The target was a bacterial RNA-binding S4 domain-containing protein: MRLDKYLQVTGLIKRRALANEACKLGLVKVNGVAAKATREVGVDDVIDISLARREMSIKVLQLISGNSLKKTIRHEYFSVLKDVEKTVVDDFWQDNPDE

The starting binder was a nanobody: EVQLQASGGGLVQAGGSLRLSCAASGRTGNVATMAWFRQAPGKEREFVTAILLEFGVGSYTDSVKGRFTISRDNAKNTVYLEMNSLKPEDTAVYYCATSSTPSQDDARDLSSYNYWGQGTQVTVSS

The two are predicted to dock like this:
Amino acid sequence: MRLDKYLQVTGLIKRRALANEACKLGLVKVNGVAAKATREVGVDDVIDISLARREMSIKVLQLISGNSLKKTIRHEYFSVLKDVEKTVVDDFWQDNPDE
Amino acid sequence: EVQLQASGGGLVQAGGSLRLSCAASGRTGNVATMAWFRQAPGKEREFVTAILLEFGVGSYTDSVKGRFTISRDNAKNTVYLEMNSLKPEDTAVYYCATSSTPSQDDARDLSSYNYWGQGTQVTVSS
């Protein structure tokens, strides 16, 4: 399963187009390396995701064959290694990655 | 449908600072990108900056880089444009816009934006 589809099917990123863009921007790493949206997801892969308000890491436990994954069974398919909220001020500023 | 309200414009001396706000309301669930464009008298509307809301990353036109900063509110569909070291060339009506498209490649294209605010006047005097 492609990484962008995996991120959407697991609900880690709401829309597949958003998951694809996150990969283009280097916001998704697989096993510590920035990954393309086309990368095939494998068992034991560690996926790191940088969101505006959260830093997440998950480990793939088993591969997904469907187009969706119920929230109640997600723990059978991946484990959450890290899920922390980013500390922000009332207004936050970010560096521009696009030059 | 999305409604946009831009505010914070005004008259400022060169070298001064202003902060613009753009609040989105209505059916905002599919808003992926919020942007600022500007239009000087007699010129075409031009891209200033955009932010991809889900990831908090932005891009800037070269002429404002290092002087302008786009950011978002933690709790609301509101973005800000912090404008520092203002120049007379920055004088324009500033428009905010939203798109459902998450592509940063399309963020500079006027036709990518579905909803537009009425604009706020920024005037920089010498």
């Amino acid at each position: 399963m492609r990484l962008d589809k995996y991120l959407q099917v697991t609900g880690l990123i709401k829309r597949r187009a958003l998951a694809n863009e996150a990969c283009k921007l280097g916001l998704v790493k697989v096993n510590g390396v920035a990954a393309k949206a086309t990368r095939e997801v494998g068992v034991d892969d560690v996926i790191d995701i940088s969101l505006a308000r959260r830093e997440m890491s998950i480990k793939v436990l088993q591969l997904i064959s469907g187009n969706s994954l119920k929230k109640t069974i997600r723990h059978e398919y991946f484990s959450v290694l890290k899920d922390v909220e980013k500390t922000v001020v009332d207004d936050f500023w970010q560096d521009n990655p696009d030059e | 449908e999305v409604q946009l309200q831009a505010s914070g414009g005004g008259l400022v001396q060169a070298g001064g600072s202003l902060r613009l706000s753009c609040a989105a309301s209505g059916r905002t669930g599919n808003v992926a990108t919020m942007a600022w464009f500007r239009q000087a008298p007699g010129k075409e509307r031009e891209f200033v900056t955009a932010i991809l809301l889900e990831f908090g990353v932005g891009s800037y036109t070269d002429s404002v880089k290092g002087r302008f900063t786009i950011s978002r509110d933690n709790a609301k569909n509101t973005v800000y444009l912090e404008m520092n070291s203002l120049k007379p060339e920055d004088t324009a009506v500033y428009y905010c816009a939203t798109s459902s498209t998450p592509s940063q490649d399309d963020a500079r294209d006027l036709s990518s934006y579905n909803y537009w605010g009425q604009g706020t006047q920024v005037t920089v005097s010498s």

The site included a helical stretch of the target (Ala17, Leu18, Glu21, Ala22, Leu25), the loop residues Ile13, Arg15 and Leu27, the segment Leu51 to Arg53, and a strand carrying Phe92 and Trp93. Residues are numbered sequentially along each chain, not by an antibody scheme. All structures and outcomes were computed rather than measured.

At the start, the binder's CDR2 lay against the target's Ile13, Leu18, Ala22, Leu27, Leu51 and Ala52, and CDR3 met Arg15 and the helix. The framework touched the target's Arg53, Phe92 and Trp93. Each mutant was compared with the reference, the best design up to that point, and its change was kept only if it came out ahead.

Changing Val57 to Leu in CDR2 gave the predicted advantage to the reference. Valine had rested on the target's Leu27, whereas the mutant could not be placed reliably. Both side chains are hydrophobic, so valine's compact shape may have mattered.

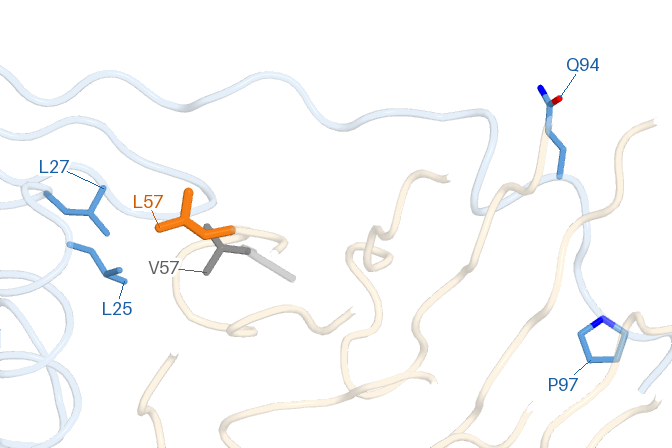
Val57 to Leu near the target's Leu25 and Leu27, with the old side chain gray, the new one orange and target residues blue. Here and below, any dashes link polar atoms that lie close in one sampled model; the text follows the consensus of the predictions, so the two can differ.

Phe55 to Arg, also in CDR2, placed the mutant far below the reference in predicted binding. The ring had sat among the target's Ile13, Leu18, Ala22, Leu27 and Leu51, and no convincing complex emerged with arginine. Burying a charge in such a greasy patch was probably too costly.

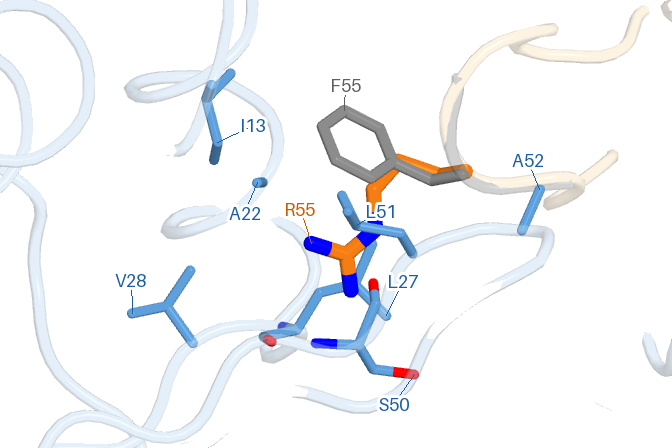
Phe55 to Arg, laid onto the earlier pose, with the target's Ile13, Ala22, Leu27 and Leu51.

Val57 to Lys was expected to make an inferior binder. Valine's contact with the target's Leu27 again gave way to an uncertain arrangement. Leucine and lysine differ in charge but are both longer than valine, which suggested limited room.

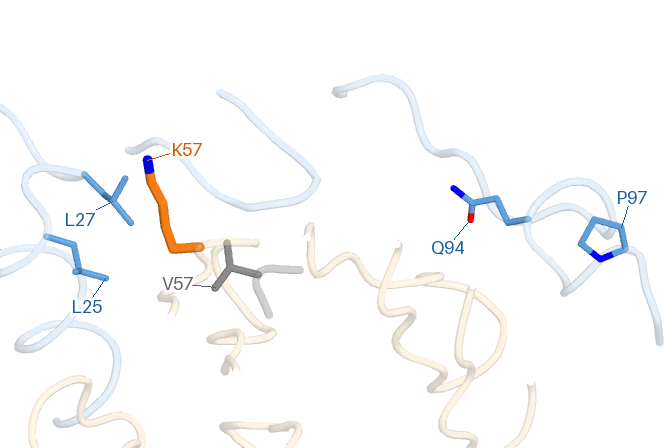
Val57 to Lys beside the target's Leu25, Leu27, Gln94 and Pro97.

For Gly56 to His in CDR2, the predicted effect was about neutral. Glycine had only grazed the target's Ala52, while histidine settled against it and the binder shifted. An added contact did not amount to a gain, and the glycine stayed.

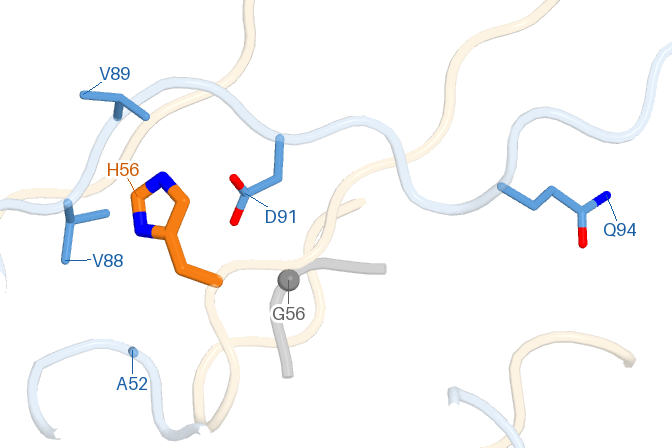
Gly56 to His near the target's Ala52, Val88 and Val89.

Pro102 to Ala in CDR3 was predicted to weaken binding greatly. Proline had lain against the target's Ala17 and Leu18, and with alanine the binder found no dependable position. Proline offers a nonpolar ring and also restrains the backbone, and either loss could have counted.

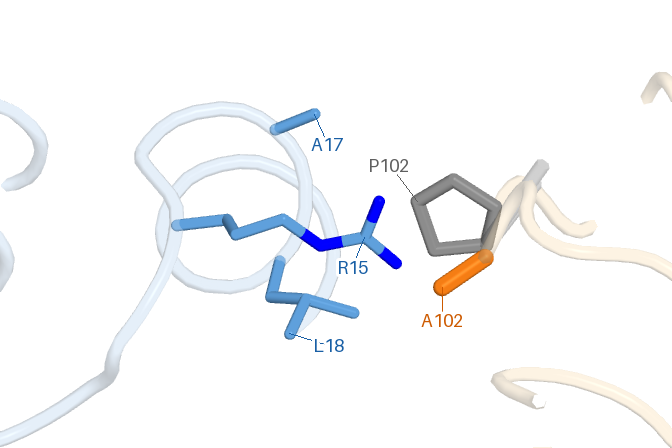
Pro102 to Ala facing the target's Arg15, Ala17 and Leu18.

The Glu54 to Leu mutant, in CDR2, showed improved computed binding and became the reference. Glutamate had made a backbone-to-backbone hydrogen bond with the target's Ala52. Leucine kept it and added packing against the target's Leu18 and Leu51, a plausibly better match than a carboxylate for these nonpolar neighbors.

The binder also shifted. Its Ile51 reached the target's Trp93, its Phe55 left the target's Ile13 and gained Glu21 and Leu25, and its Val57 came away from the target's Leu27.

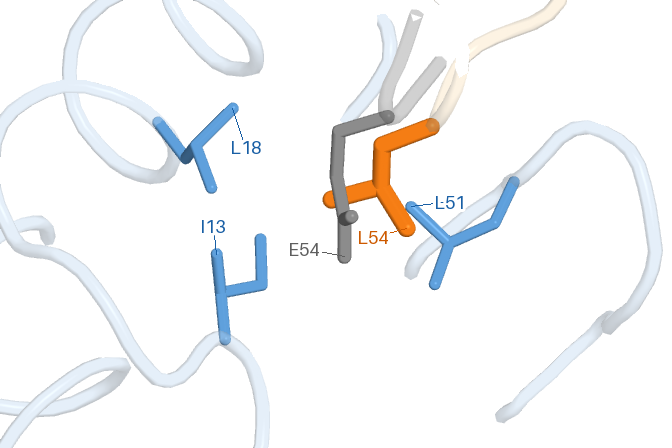
Glu54 to Leu among the target's Ile13, Leu18 and Leu51.

Leu52 to Phe in CDR2 left the reference with a large predicted advantage. Leucine had leaned on the target's Glu21, but the mutant had no trustworthy binding mode. A rigid aromatic ring may have been too bulky there.

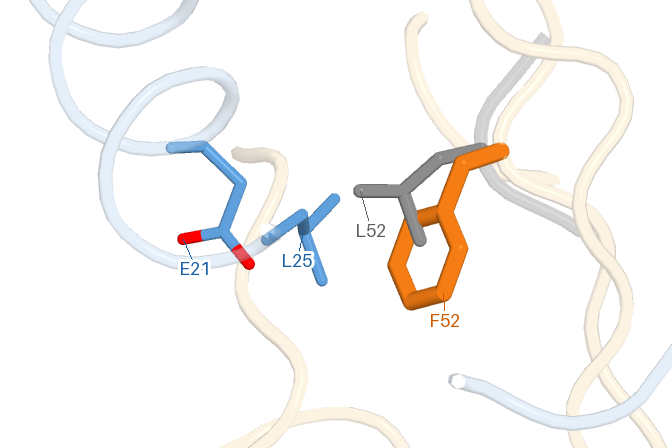
Leu52 to Phe, laid onto the earlier pose, near the target's Glu21 and Leu25.

Ser103 to Asp in CDR3 fell below the reference in modelled binding. Serine had just brushed the target's Glu21, so aspartate brought two negative charges together. The binder moved, perhaps through repulsion, and its Leu52, Asn74 and Gln104 lost their packing on the target's Glu21, Arg53 and Leu25, respectively.

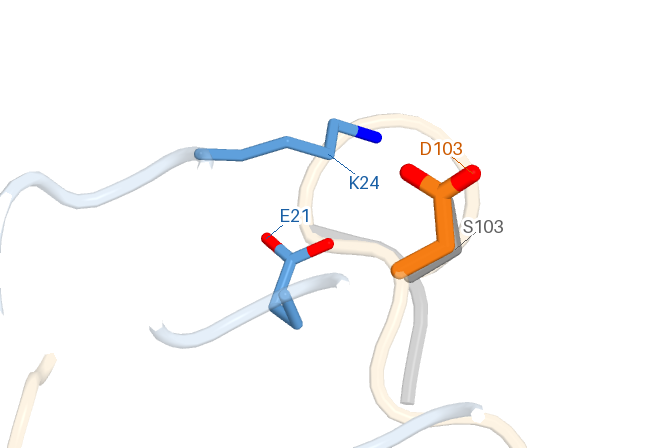
Ser103 to Asp, with the old binder laid onto the new pose, near the target's Glu21 and Lys24.

Gln104 to Tyr in CDR3 made a superior binder by prediction, and it was carried forward. Like glutamine, tyrosine formed a backbone hydrogen bond to the target's Glu21 and lay against Leu25, while the binder's Leu52 loosened from that glutamate. The broad ring may have covered Leu25 better, though the contacts alone did not explain the gain.

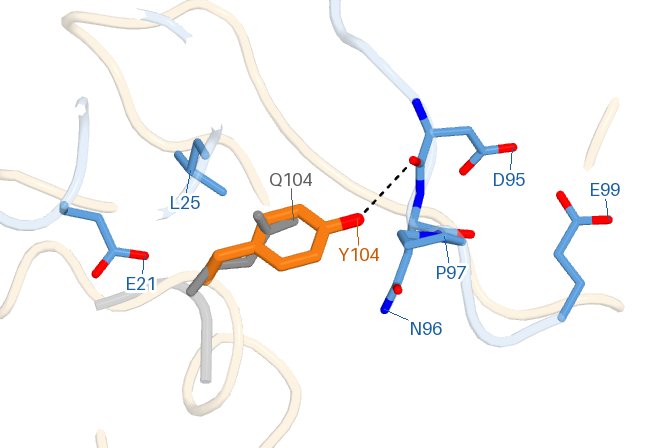
Gln104 to Tyr beside the target's Glu21, Leu25 and Pro97.

For Ser100 to Asp in CDR3, the computed outlook was positive, and this mutant became the reference. Both residues made a backbone hydrogen bond to the target's Arg15, and no salt bridge appeared. The cause was therefore unclear, although longer-range attraction to the arginine or a steadier loop was possible.

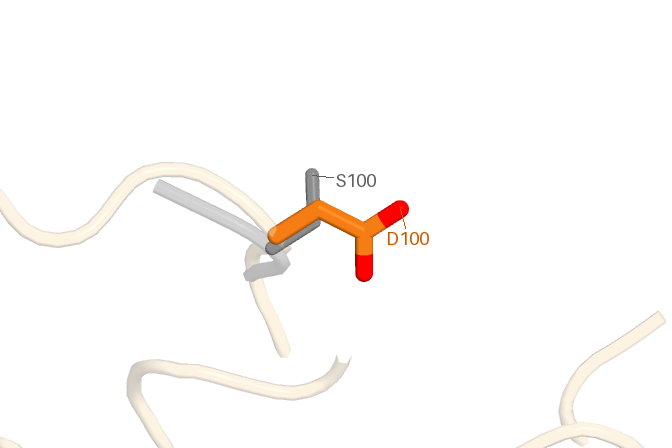
Ser100 to Asp, with no target residue close enough to be drawn.

Ala32 to Asp in CDR1 was expected to weaken binding. Alanine had sat at the fringe of the target's Arg15 and Leu18. Aspartate formed a salt bridge with Arg15, but the backbone hydrogen bonds from the binder's Asn30 and Asp100 to that arginine disappeared. The new pairing apparently cost more than it supplied.

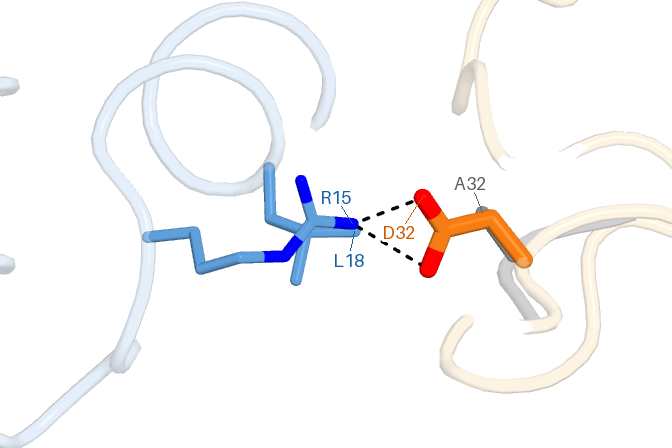
Ala32 to Asp next to the target's Arg15 and Leu18.

The Leu52 to Trp mutant showed sharply reduced binding in the prediction. By then leucine made only glancing contact with the target's Glu21 and Leu25, yet tryptophan left the complex poorly defined. As with phenylalanine, bulk may have disturbed the interface or the binder's own loops.

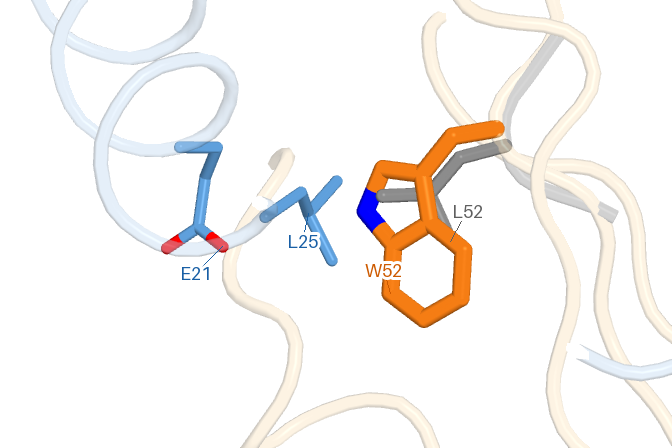
Leu52 to Trp near the target's Glu21 and Leu25.

Leu54 to Asn gave the reference a wide predicted lead. Asparagine retained the backbone bond to the target's Ala52 and the contact with Leu18, but lost Leu51. Since glutamate had also fared worse than leucine, this position seemed to reward a hydrophobic side chain able to meet both target leucines.

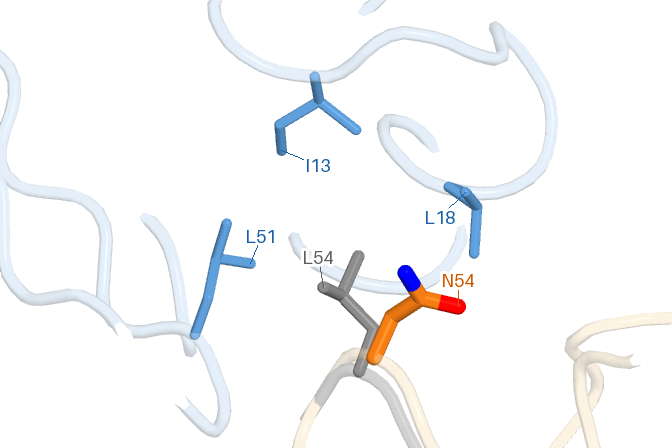
Leu54 to Asn among the target's Ile13, Leu18 and Leu51.

Asn30 to Tyr in CDR1 landed far below the reference in computed binding. Asparagine's backbone hydrogen bond to the target's Arg15 was replaced by packing against Arg15 and Leu18. The binder shifted, and its Asp100 lost its bond to Arg15 too. The ring's new contacts seemed a poor exchange for those bonds.

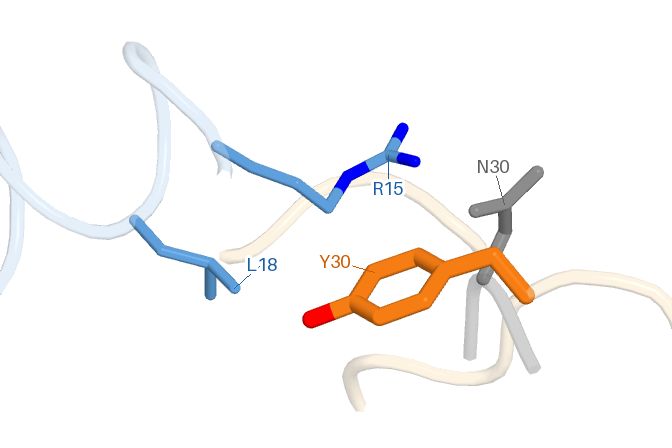
Asn30 to Tyr against the target's Arg15 and Leu18.

Leu52 to Phe, now made on the newer reference, was again expected to give a much inferior binder. Leucine's light touch on the target's Glu21 and Leu25 gave way to an unreliable placement. The intervening changes had apparently made no room for a ring.

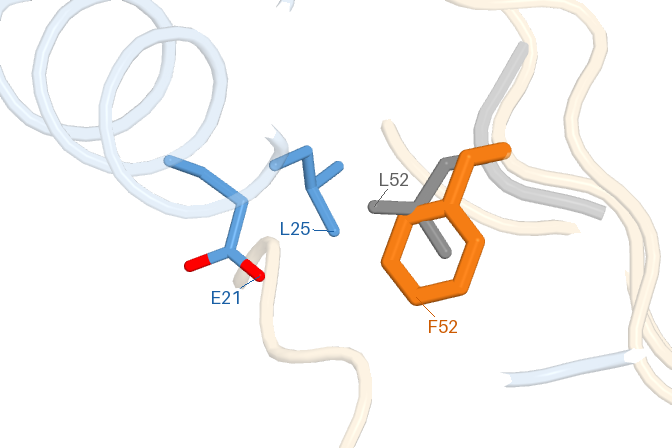
Leu52 to Phe, laid onto the reference pose, beside the target's Glu21 and Leu25.

For Ser103 to Arg, the predicted outlook was negative. Serine had scarcely reached the target's Glu21, and arginine ended up near the target's positively charged Lys24. With both an acid and a base nearby, each charge tried here had met its like, which may explain why serine did better.

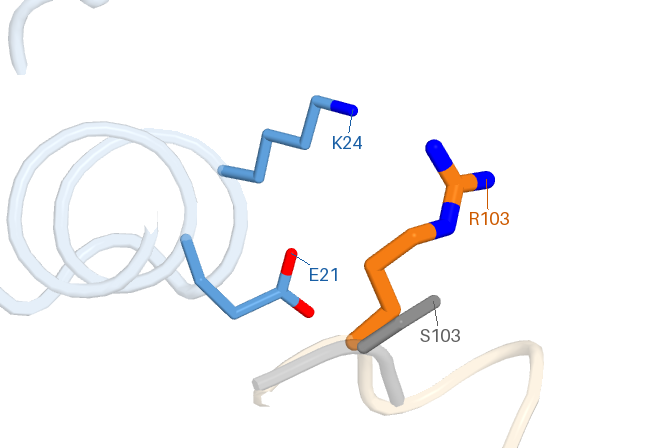
Ser103 to Arg near the target's Glu21 and Lys24.

Pro102 to Lys was predicted to weaken binding severely. Proline's packing on the target's Ala17 and Leu18 gave way to a complex that could not be modelled with confidence. Small alanine and long lysine had both fared badly, pointing to the proline ring's fit or rigidity.

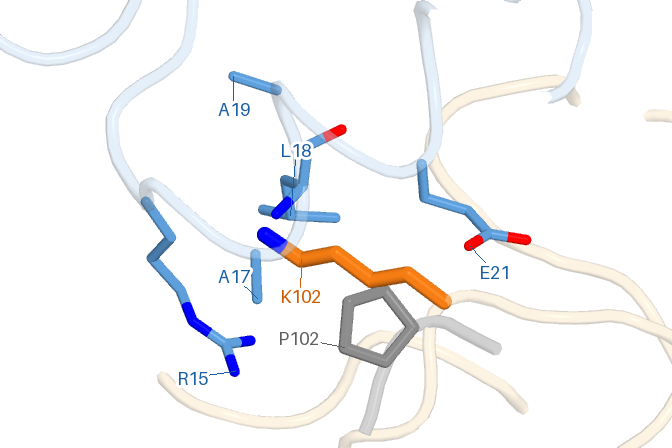
Pro102 to Lys, laid onto the earlier pose, near the target's Arg15, Ala17 and Leu18.

The best design overall combined Glu54 to Leu, Gln104 to Tyr and Ser100 to Asp: EVQLQASGGGLVQAGGSLRLSCAASGRTGNVATMAWFRQAPGKEREFVTAILLLFGVGSYTDSVKGRFTISRDNAKNTVYLEMNSLKPEDTAVYYCATSDTPSYDDARDLSSYNYWGQGTQVTVSS

Its predicted binding was far better than that of the starting design, although the modelled interface was only moderately certain.

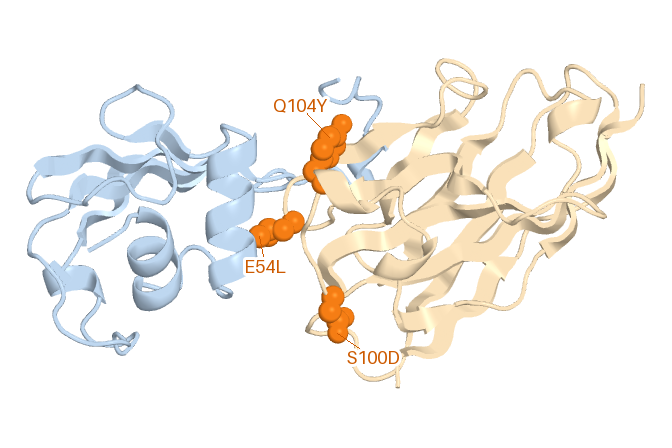
The final complex, with the target pale blue, the binder pale orange and the changed side chains as orange spheres.

The predictions favored a hydrophobic center, with the binder's Leu54 and Phe55 covering the target's Leu18 and Leu51, and Phe55 extending to Ala22, Leu25 and Leu27. Along the target's helix, they favored proline at binder position 102 against Ala17 and Leu18, and tyrosine at 104 against Leu25. They preferred aspartate to serine at binder position 100, and backbone hydrogen bonds from the binder's Asn30 and Asp100 to the target's Arg15 over a salt bridge or ring that displaced them. The binder's Ile51 on the target's Trp93 and its Asn74 on Arg53 also contributed contacts, but were never varied.

The predictions disfavored polar or charged side chains at binder positions 54 and 55, aromatic rings at 30 and 52, aspartate at 32, longer side chains at 57, either charge at 103, and the loss of Pro102.